Target, a bacterial Mth938-like domain-containing protein: MIEGFRFGTMKILGRSYSSDLKILGGEVLAGWWRREGHWVHLEDLDDIVRFGPDVVVIGKGDPGRMQVDPRLRAFLAEAGIALLEEPTPRAVETFNRLLREGKKVAGAFHLTC

Starting binder, a nanobody (VHH) of 121 residues: DVQLVESGGGLVQPGGSLRLSCAASGFTFRIRWMGWFRQAPGKEREFIGAIIWKSGKAYYEVSEKGRFTISRDNSKNTLYLQMNSLRPEDTAVYYCAAVVRDVPRTNVVYWGQGTLVTVSS

The predicted pose of the binder on its target:
């Protein structure tokens, strides 16, 4: 699914993206904007909540300064949605692995610092 | 499978209140959580909040600012949305959703048909 990542750029299914983005159901949602640029709150993942994944993979940027709101962590845990958060280079590998394993996975990726 | 039927939508004046219901039927013992979404004309469907079915704990989108309350009646398998201080921008089709653990262990989302809420005055 994700073919490559370099700081600021991700290649997905033959196309290159230079904005933060989400991936769900085989669709790339580019231009992912957050009110607090280095935080992920529940409101930032409305589409992922609507998608209802088994696992959310959050790429925290490179080197990985983005943080996940504790309330979002609590919601995901109680909702039975596994949360995997990693620096984006590793998050890409994890996302692709989960797809190959047949999991219902969603991704949310910060591409920069 | 799970089936969801919303009710309680309608026309209401600004500042008014409305209570929506969503009755669940079918394999409801597999429900992990239920929630409310809405879709205004020309906009994407947005999350309002959800309730964890087992614990009854509710989670809300911050922008609601306490005007909306989600509750459930476990004995009737019914989800509620109490909406107060309604504004014209709350005009939307309101959807109930249920997330169910299916076999194999994969989450499945079921949707109701929606109920229209019009706030105008």
């Amino acid at each position: 699914m994700i073919e490559g990542f370099r700081f600021g750029t991700m290649k997905i299914l033959g196309r290159s993206y230079s904005s933060d983005l989400k991936i769900l159901g085989g669709e790339v949602l580019a231009g992912w904007w957050r009110r607090e640029g280095h935080w992920v709150h529940l409101e930032d993942l409305d589409d992922i909540v609507r998608f209802g994944p088994d696992v959310v993979v959050i790429g925290k940027g490179d080197p990985g300064r983005m943080q996940v709101d504790p309330r979002l962590r609590a919601f995901l845990a109680e909702a039975g949605i596994a949360l995997l958060e990693e620096p984006t280079p590793r998050a890409v590998e994890t996302f692709n692995r989960l797809l190959r394993e047949g999991k219902k996975v969603a991704g949310a990726f910060h591409l920069t610092c | 499978d799970v089936q969801l039927v919303e009710s309680g939508g309608g026309l209401v004046q600004p500042g008014g209140s409305l209570r929506l219901s969503c009755a669940a039927s079918g394999f409801t013992f597999r429900i992990r959580w239920m929630g409310w979404f809405r879709q205004a004309p020309g906009k994407e469907r947005e999350f309002i909040g959800a309730i964890i079915w087992k614990s009854g704990k509710a989670y809300y989108e911050v922008s609601e600012k306490g005007r909306f309350t989600i509750s459930r009646d476990n004995s009737k398998n019914t989800l509620y949305l109490q909406m107060n201080s309604l504004r014209p921008e709350d005009t939307a089709v309101y959807y109930c959703a249920a997330v169910v653990r299916d076999v194999p262990r994969t989450n499945v989302v079921y949707w109701g048909q929606g109920t229209l809420v019009t706030v105008s005055s």

The site spans two helical stretches of the target, around L42 to F51 and R71 to A79, and their neighbouring loops. It mixes hydrophobic side chains, such as V49 and F75, with charged ones. The nanobody meets it with all three CDRs and with framework residues, including F37, F47 and W111. Numbering is sequential along each chain and follows no antibody scheme.

All structures here are computational predictions, and every outcome is calculated from the modelled interface, not measured. Each mutant is compared with its parent, the best design so far. Mutations are always in the binder.

## Mutant 1: A50P and I52V

In CDR2, A50 rests on target F75, while I52 lies against target F75, E78 and A79. Together, A50P and I52V give a large predicted loss, and neither is kept. The model no longer places the binder reliably. Proline may distort the strand and valine may leave a gap, but their effects cannot be separated.

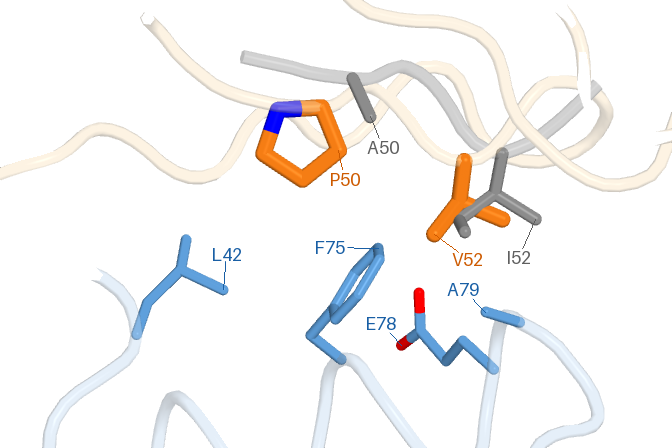
A50P and I52V near target L42, F75, E78 and A79, with old side chains in gray, new ones in orange and target residues in blue. In every panel, a dashed line is a polar contact in that particular model; some don't hold up in repeat predictions, and the text doesn't count them.

## Mutant 2: K57R

K57R replaces a CDR2 lysine that only grazes target E78. The mutation is predicted to be beneficial, and this mutant becomes the parent. R57 lies against E78 and forms a salt bridge with it, while binder Y59 gains a hydrogen bond to the same glutamate. The charge is unchanged, so arginine's longer reach and broad guanidinium group probably make the difference.

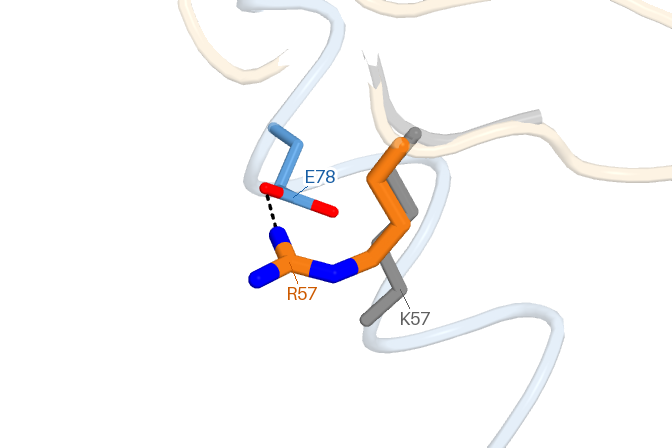
K57R beside target E78.

## Mutant 3: R57F and T106K

R57F replaces the arginine paired with target E78, and T106K changes a CDR3 threonine that contacts target K104. The result is a much poorer predicted binder, so the parent stays. No dependable binding arrangement emerges. Phenylalanine cannot form the salt bridge, and lysine may be repelled by target K104; either could be responsible.

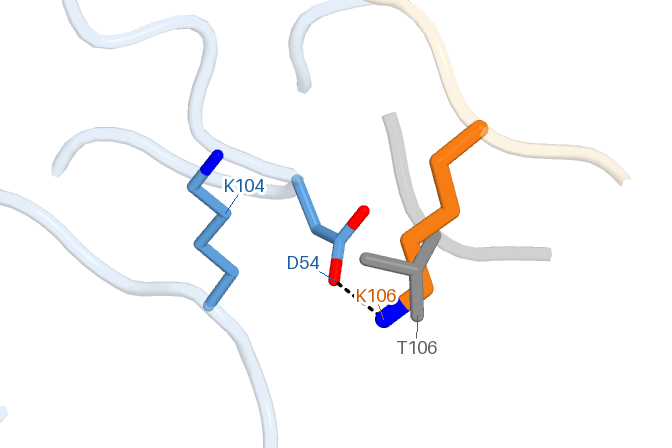
T106K near target D54 and K104.

## Mutant 4: D102T

D102T removes a negative charge from a CDR3 position with no stable target contact. It is predicted to be neutral and is not kept. The threonine finds no partner either. Binder T106 loses its contact with target K104, apparently at little cost.

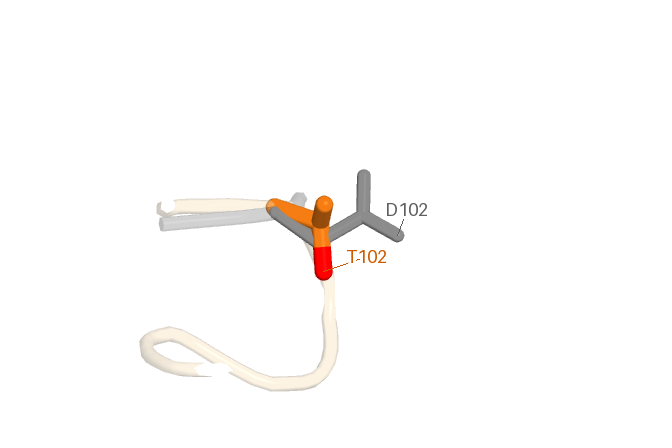
D102T, with no target residue near enough to show.

## Mutant 5: R57W

R57W changes only the arginine that pairs with target E78. A large predicted loss follows, and R57 stays. The model cannot settle on a complex. Since the original lysine supported one without a salt bridge, the lost bridge is probably not the whole explanation: a bulky, uncharged ring seems ill suited to this spot.

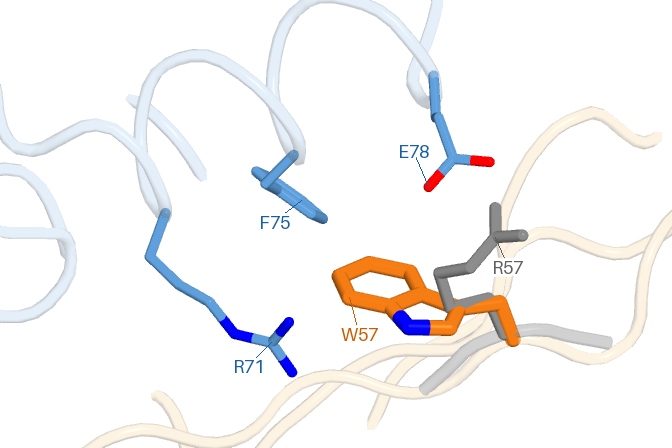
R57W laid onto the parent's pose, near target R71, F75 and E78.

## Mutant 6: W33V

W33V shrinks a CDR1 tryptophan that covers target V49, F75 and A79. It is predicted to be strongly deleterious and is dropped. The binder's placement becomes uncertain, plausibly because valine is too short to span this hydrophobic patch.

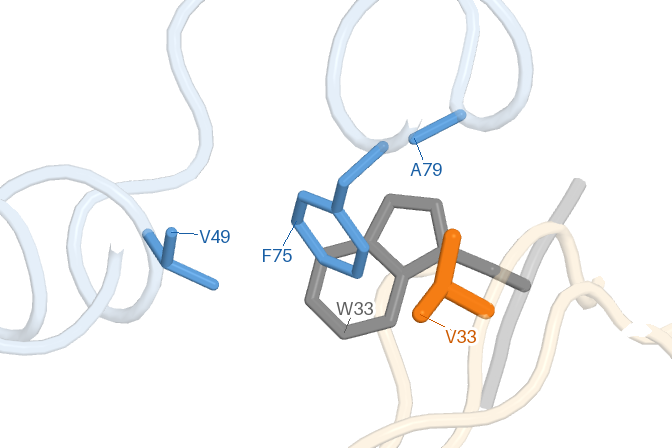
W33V near target V49, F75 and A79.

## Mutant 7: W33Y and P104G

W33Y replaces the same tryptophan over target V49, F75 and A79, while P104G changes a CDR3 proline with no lasting target contact. There is no appreciable predicted change, and the parent stands. Y33 keeps those contacts, reaches target I81 and hydrogen-bonds to the backbone of V49. Elsewhere, binder V99 now touches target G52, and binder E61 no longer sits near the like charge of target D46. Set beside W33V, this suggests that position 33 needs a large aromatic ring, though not necessarily tryptophan.

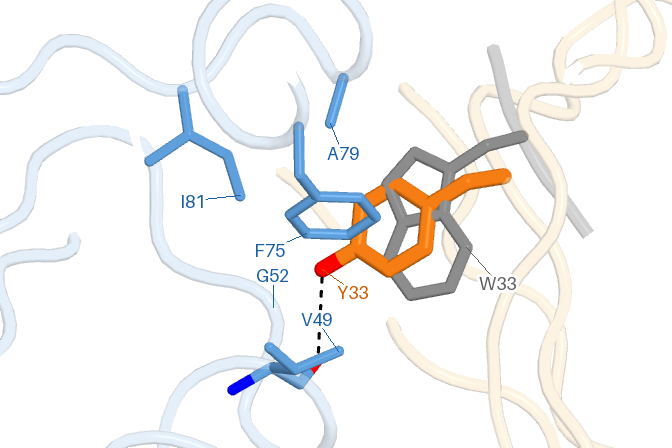
W33Y among target V49, G52, F75, A79 and I81.

## Mutant 8: Y59T and V109K

Y59T replaces a CDR2 tyrosine that lies along target R71, A74, F75 and E78 and hydrogen-bonds to E78. V109K changes a CDR3 valine that skims target R50, F51 and G52. The pair makes a far poorer predicted binder and is discarded. No reliable complex is obtained. Losing the tyrosine's broad contact is a plausible cause, but so is adding a positive charge near target R50.

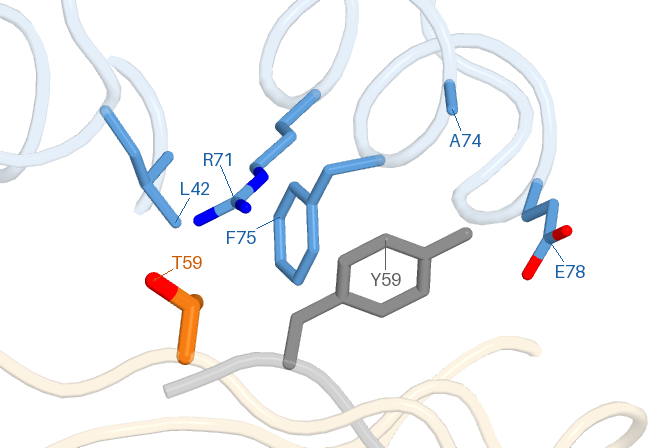
Y59T near target L42, R71, A74, F75 and E78.

## Mutant 9: V99L

V99L lengthens a CDR3 side chain that makes no consistent contact with the target. This brings a predicted gain and is carried forward. L99 rests on target G52. Glycine leaves the backbone accessible, and leucine's extra carbon probably lets it fill the space above.

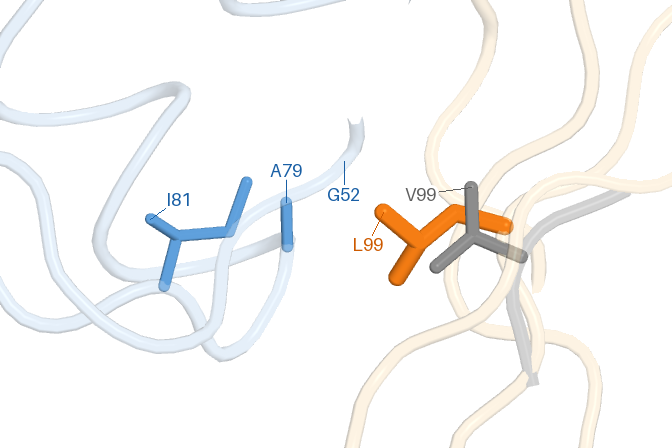
V99L near target G52, A79 and I81.

## Mutant 10: D102T and R105G

D102T returns, at a position still without a target partner, alongside R105G, which removes a CDR3 arginine that brushes target D54. This mutant is a better predicted binder and becomes the parent. The contacts do not explain why: T102 has no partner, and G105 still only brushes D54. Because D102T alone is neutral in an earlier parent, R105G or the combination is the likelier cause, perhaps by easing the loop's conformation.

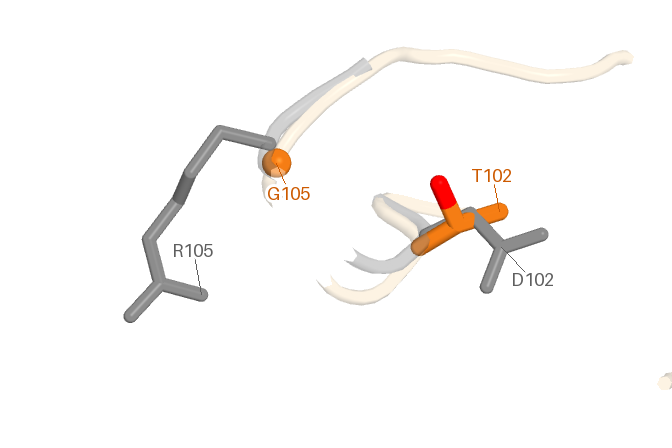
R105G and D102T, with no target residue near enough to show.

## Mutant 11: I52S

I52S puts a small polar residue in place of the isoleucine against target F75, E78 and A79. The predicted loss is large, so I52 remains. The model finds no convincing placement, which suggests that hydrophobic bulk here helps seat CDR2 on the helix.

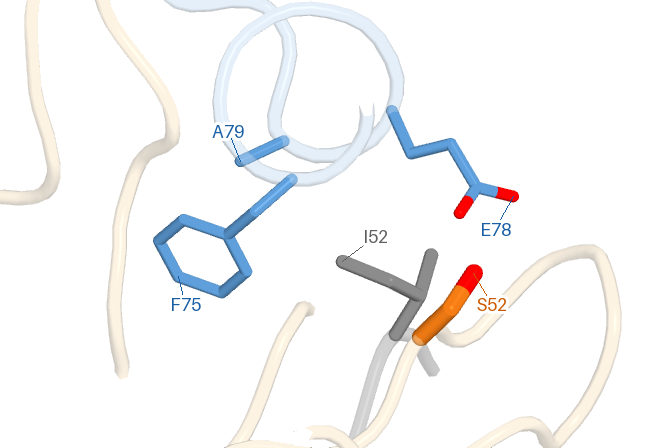
I52S laid onto the parent's pose, near target F75, E78 and A79.

## Mutant 12: G105H and T106S

G105H changes the glycine that lightly touches target D54, and T106S changes a threonine that, in this parent, hydrogen-bonds to D54. Together they are predicted to be strongly deleterious and are not kept. H105 has no stable contact, and S106 merely grazes target D54 and K104. Binder L99 loses target I81, although binder W33 gains contact with target A79. The lost hydrogen bond and a shifted loop may explain the result, but neither mutation is isolated.

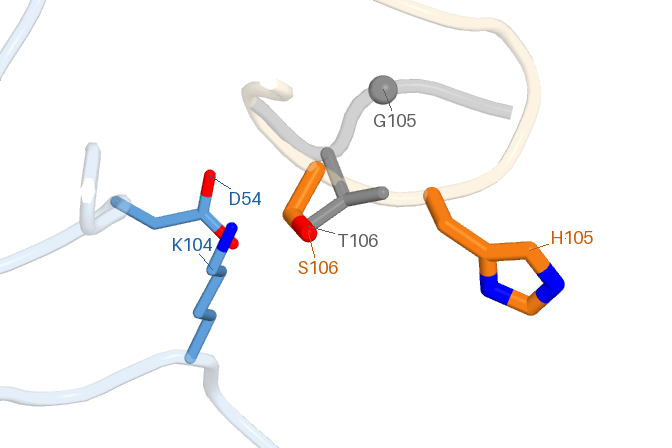
G105H and T106S near target D54 and K104.

## Mutant 13: T28I and V103L

T28I in CDR1 and V103L in CDR3 alter residues with no persistent target contact. The pair is predicted to be neutral, leaving the parent in place. Neither new side chain engages the target, so the added hydrophobic surface presumably has nothing to cover.

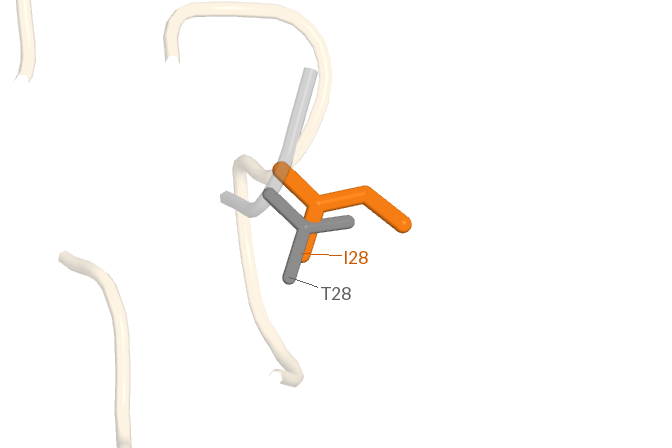
T28I, with no target residue near enough to show.

## Mutant 14: R101K and P104S

In CDR3, R101K replaces an arginine that forms a salt bridge with target D54, and P104S replaces a proline with no regular target partner. A predicted gain results, and both mutations pass into the parent. Neither new residue holds a target contact, so the salt bridge is gone and the contacts do not account for the gain. A change in loop shape or flexibility is possible, from either mutation or both.

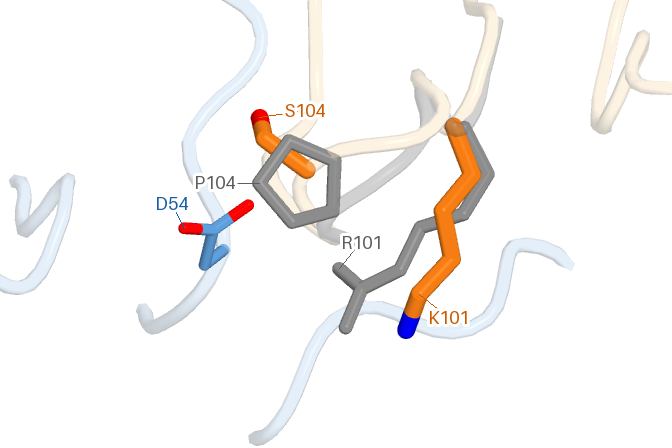
R101K and P104S near target D54.

## Mutant 15: N107Y

N107Y replaces a CDR3 asparagine that sits against target P53 and hydrogen-bonds to its backbone, while its own backbone bonds to target D54 and K104. This is a much poorer predicted binder, and N107 stays. The complex can no longer be modelled with confidence. Tyrosine is probably too large to preserve this close network of bonds.

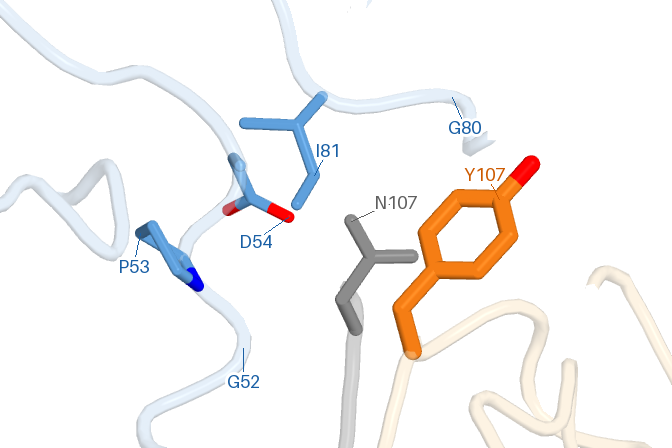
N107Y among target G52, P53, D54, G80 and I81.

## Mutant 16: R32H

R32H changes a CDR1 arginine that leans on target A79. It is predicted to be deleterious and is not kept. H32 touches target A79 and G80, binder W33 gains A79, and binder N107 gains a hydrogen bond to the G80 backbone. However, binder W33 and A50 both lose target F75, and binder E61 approaches the like charge of target E43. Those costs seem to outweigh the added contacts.

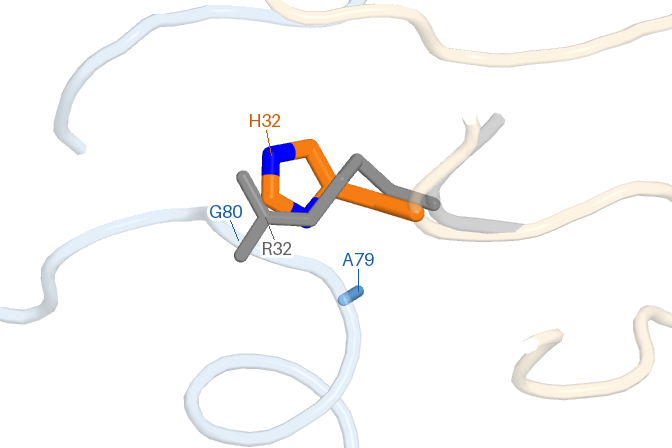
R32H near target A79 and G80.

## The best design and what the target favors

Mutant 14 is the best overall, and a far better predicted binder than the start. It carries K57R, V99L, R101K, D102T, P104S and R105G.

Its sequence: DVQLVESGGGLVQPGGSLRLSCAASGFTFRIRWMGWFRQAPGKEREFIGAIIWKSGRAYYEVSEKGRFTISRDNSKNTLYLQMNSLRPEDTAVYYCAALVKTVSGTNVVYWGQGTLVTVSS

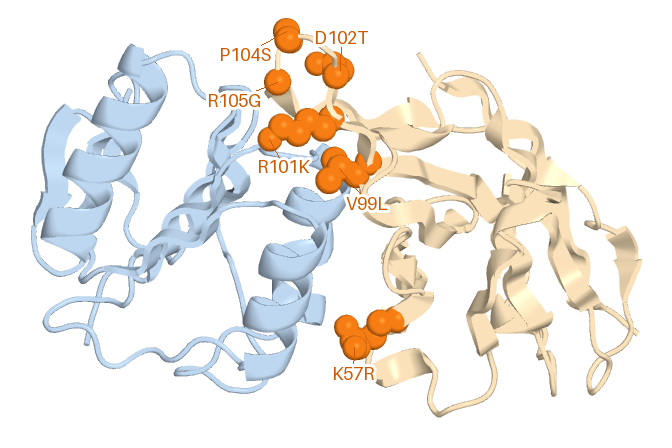
The final complex, with the target in pale blue, the binder in pale orange and side chains that differ from the start as orange spheres.

The predictions favor hydrophobic cover over target V49, F75 and A79, supplied by a large aromatic at binder position 33 and isoleucine at 52. Beside this patch, they favor binder R57 to pair with target E78, with Y59 lying along the helix and bonding to the same glutamate. In CDR3, they favor leucine at 99 to reach target G52 and I81, and the compact polar residues T106 and N107 to bond with the target loop at P53 and D54. The evidence for Y59 and T106 comes from contacts and paired mutations only. Framework F37, R45 and W111 meet target R50, and framework F47 meets target L42, D46 and V49, but these positions are untested.

The predictions argue against shrinking binder residues 33 or 52, placing aromatic rings at 57 or 107, and giving up contact with target F75 for contacts nearby. Binder positions 101 to 105 make little direct contact in the best design and accept several substitutions, yet they still influence predicted binding, so changes there are best judged with the whole loop in view.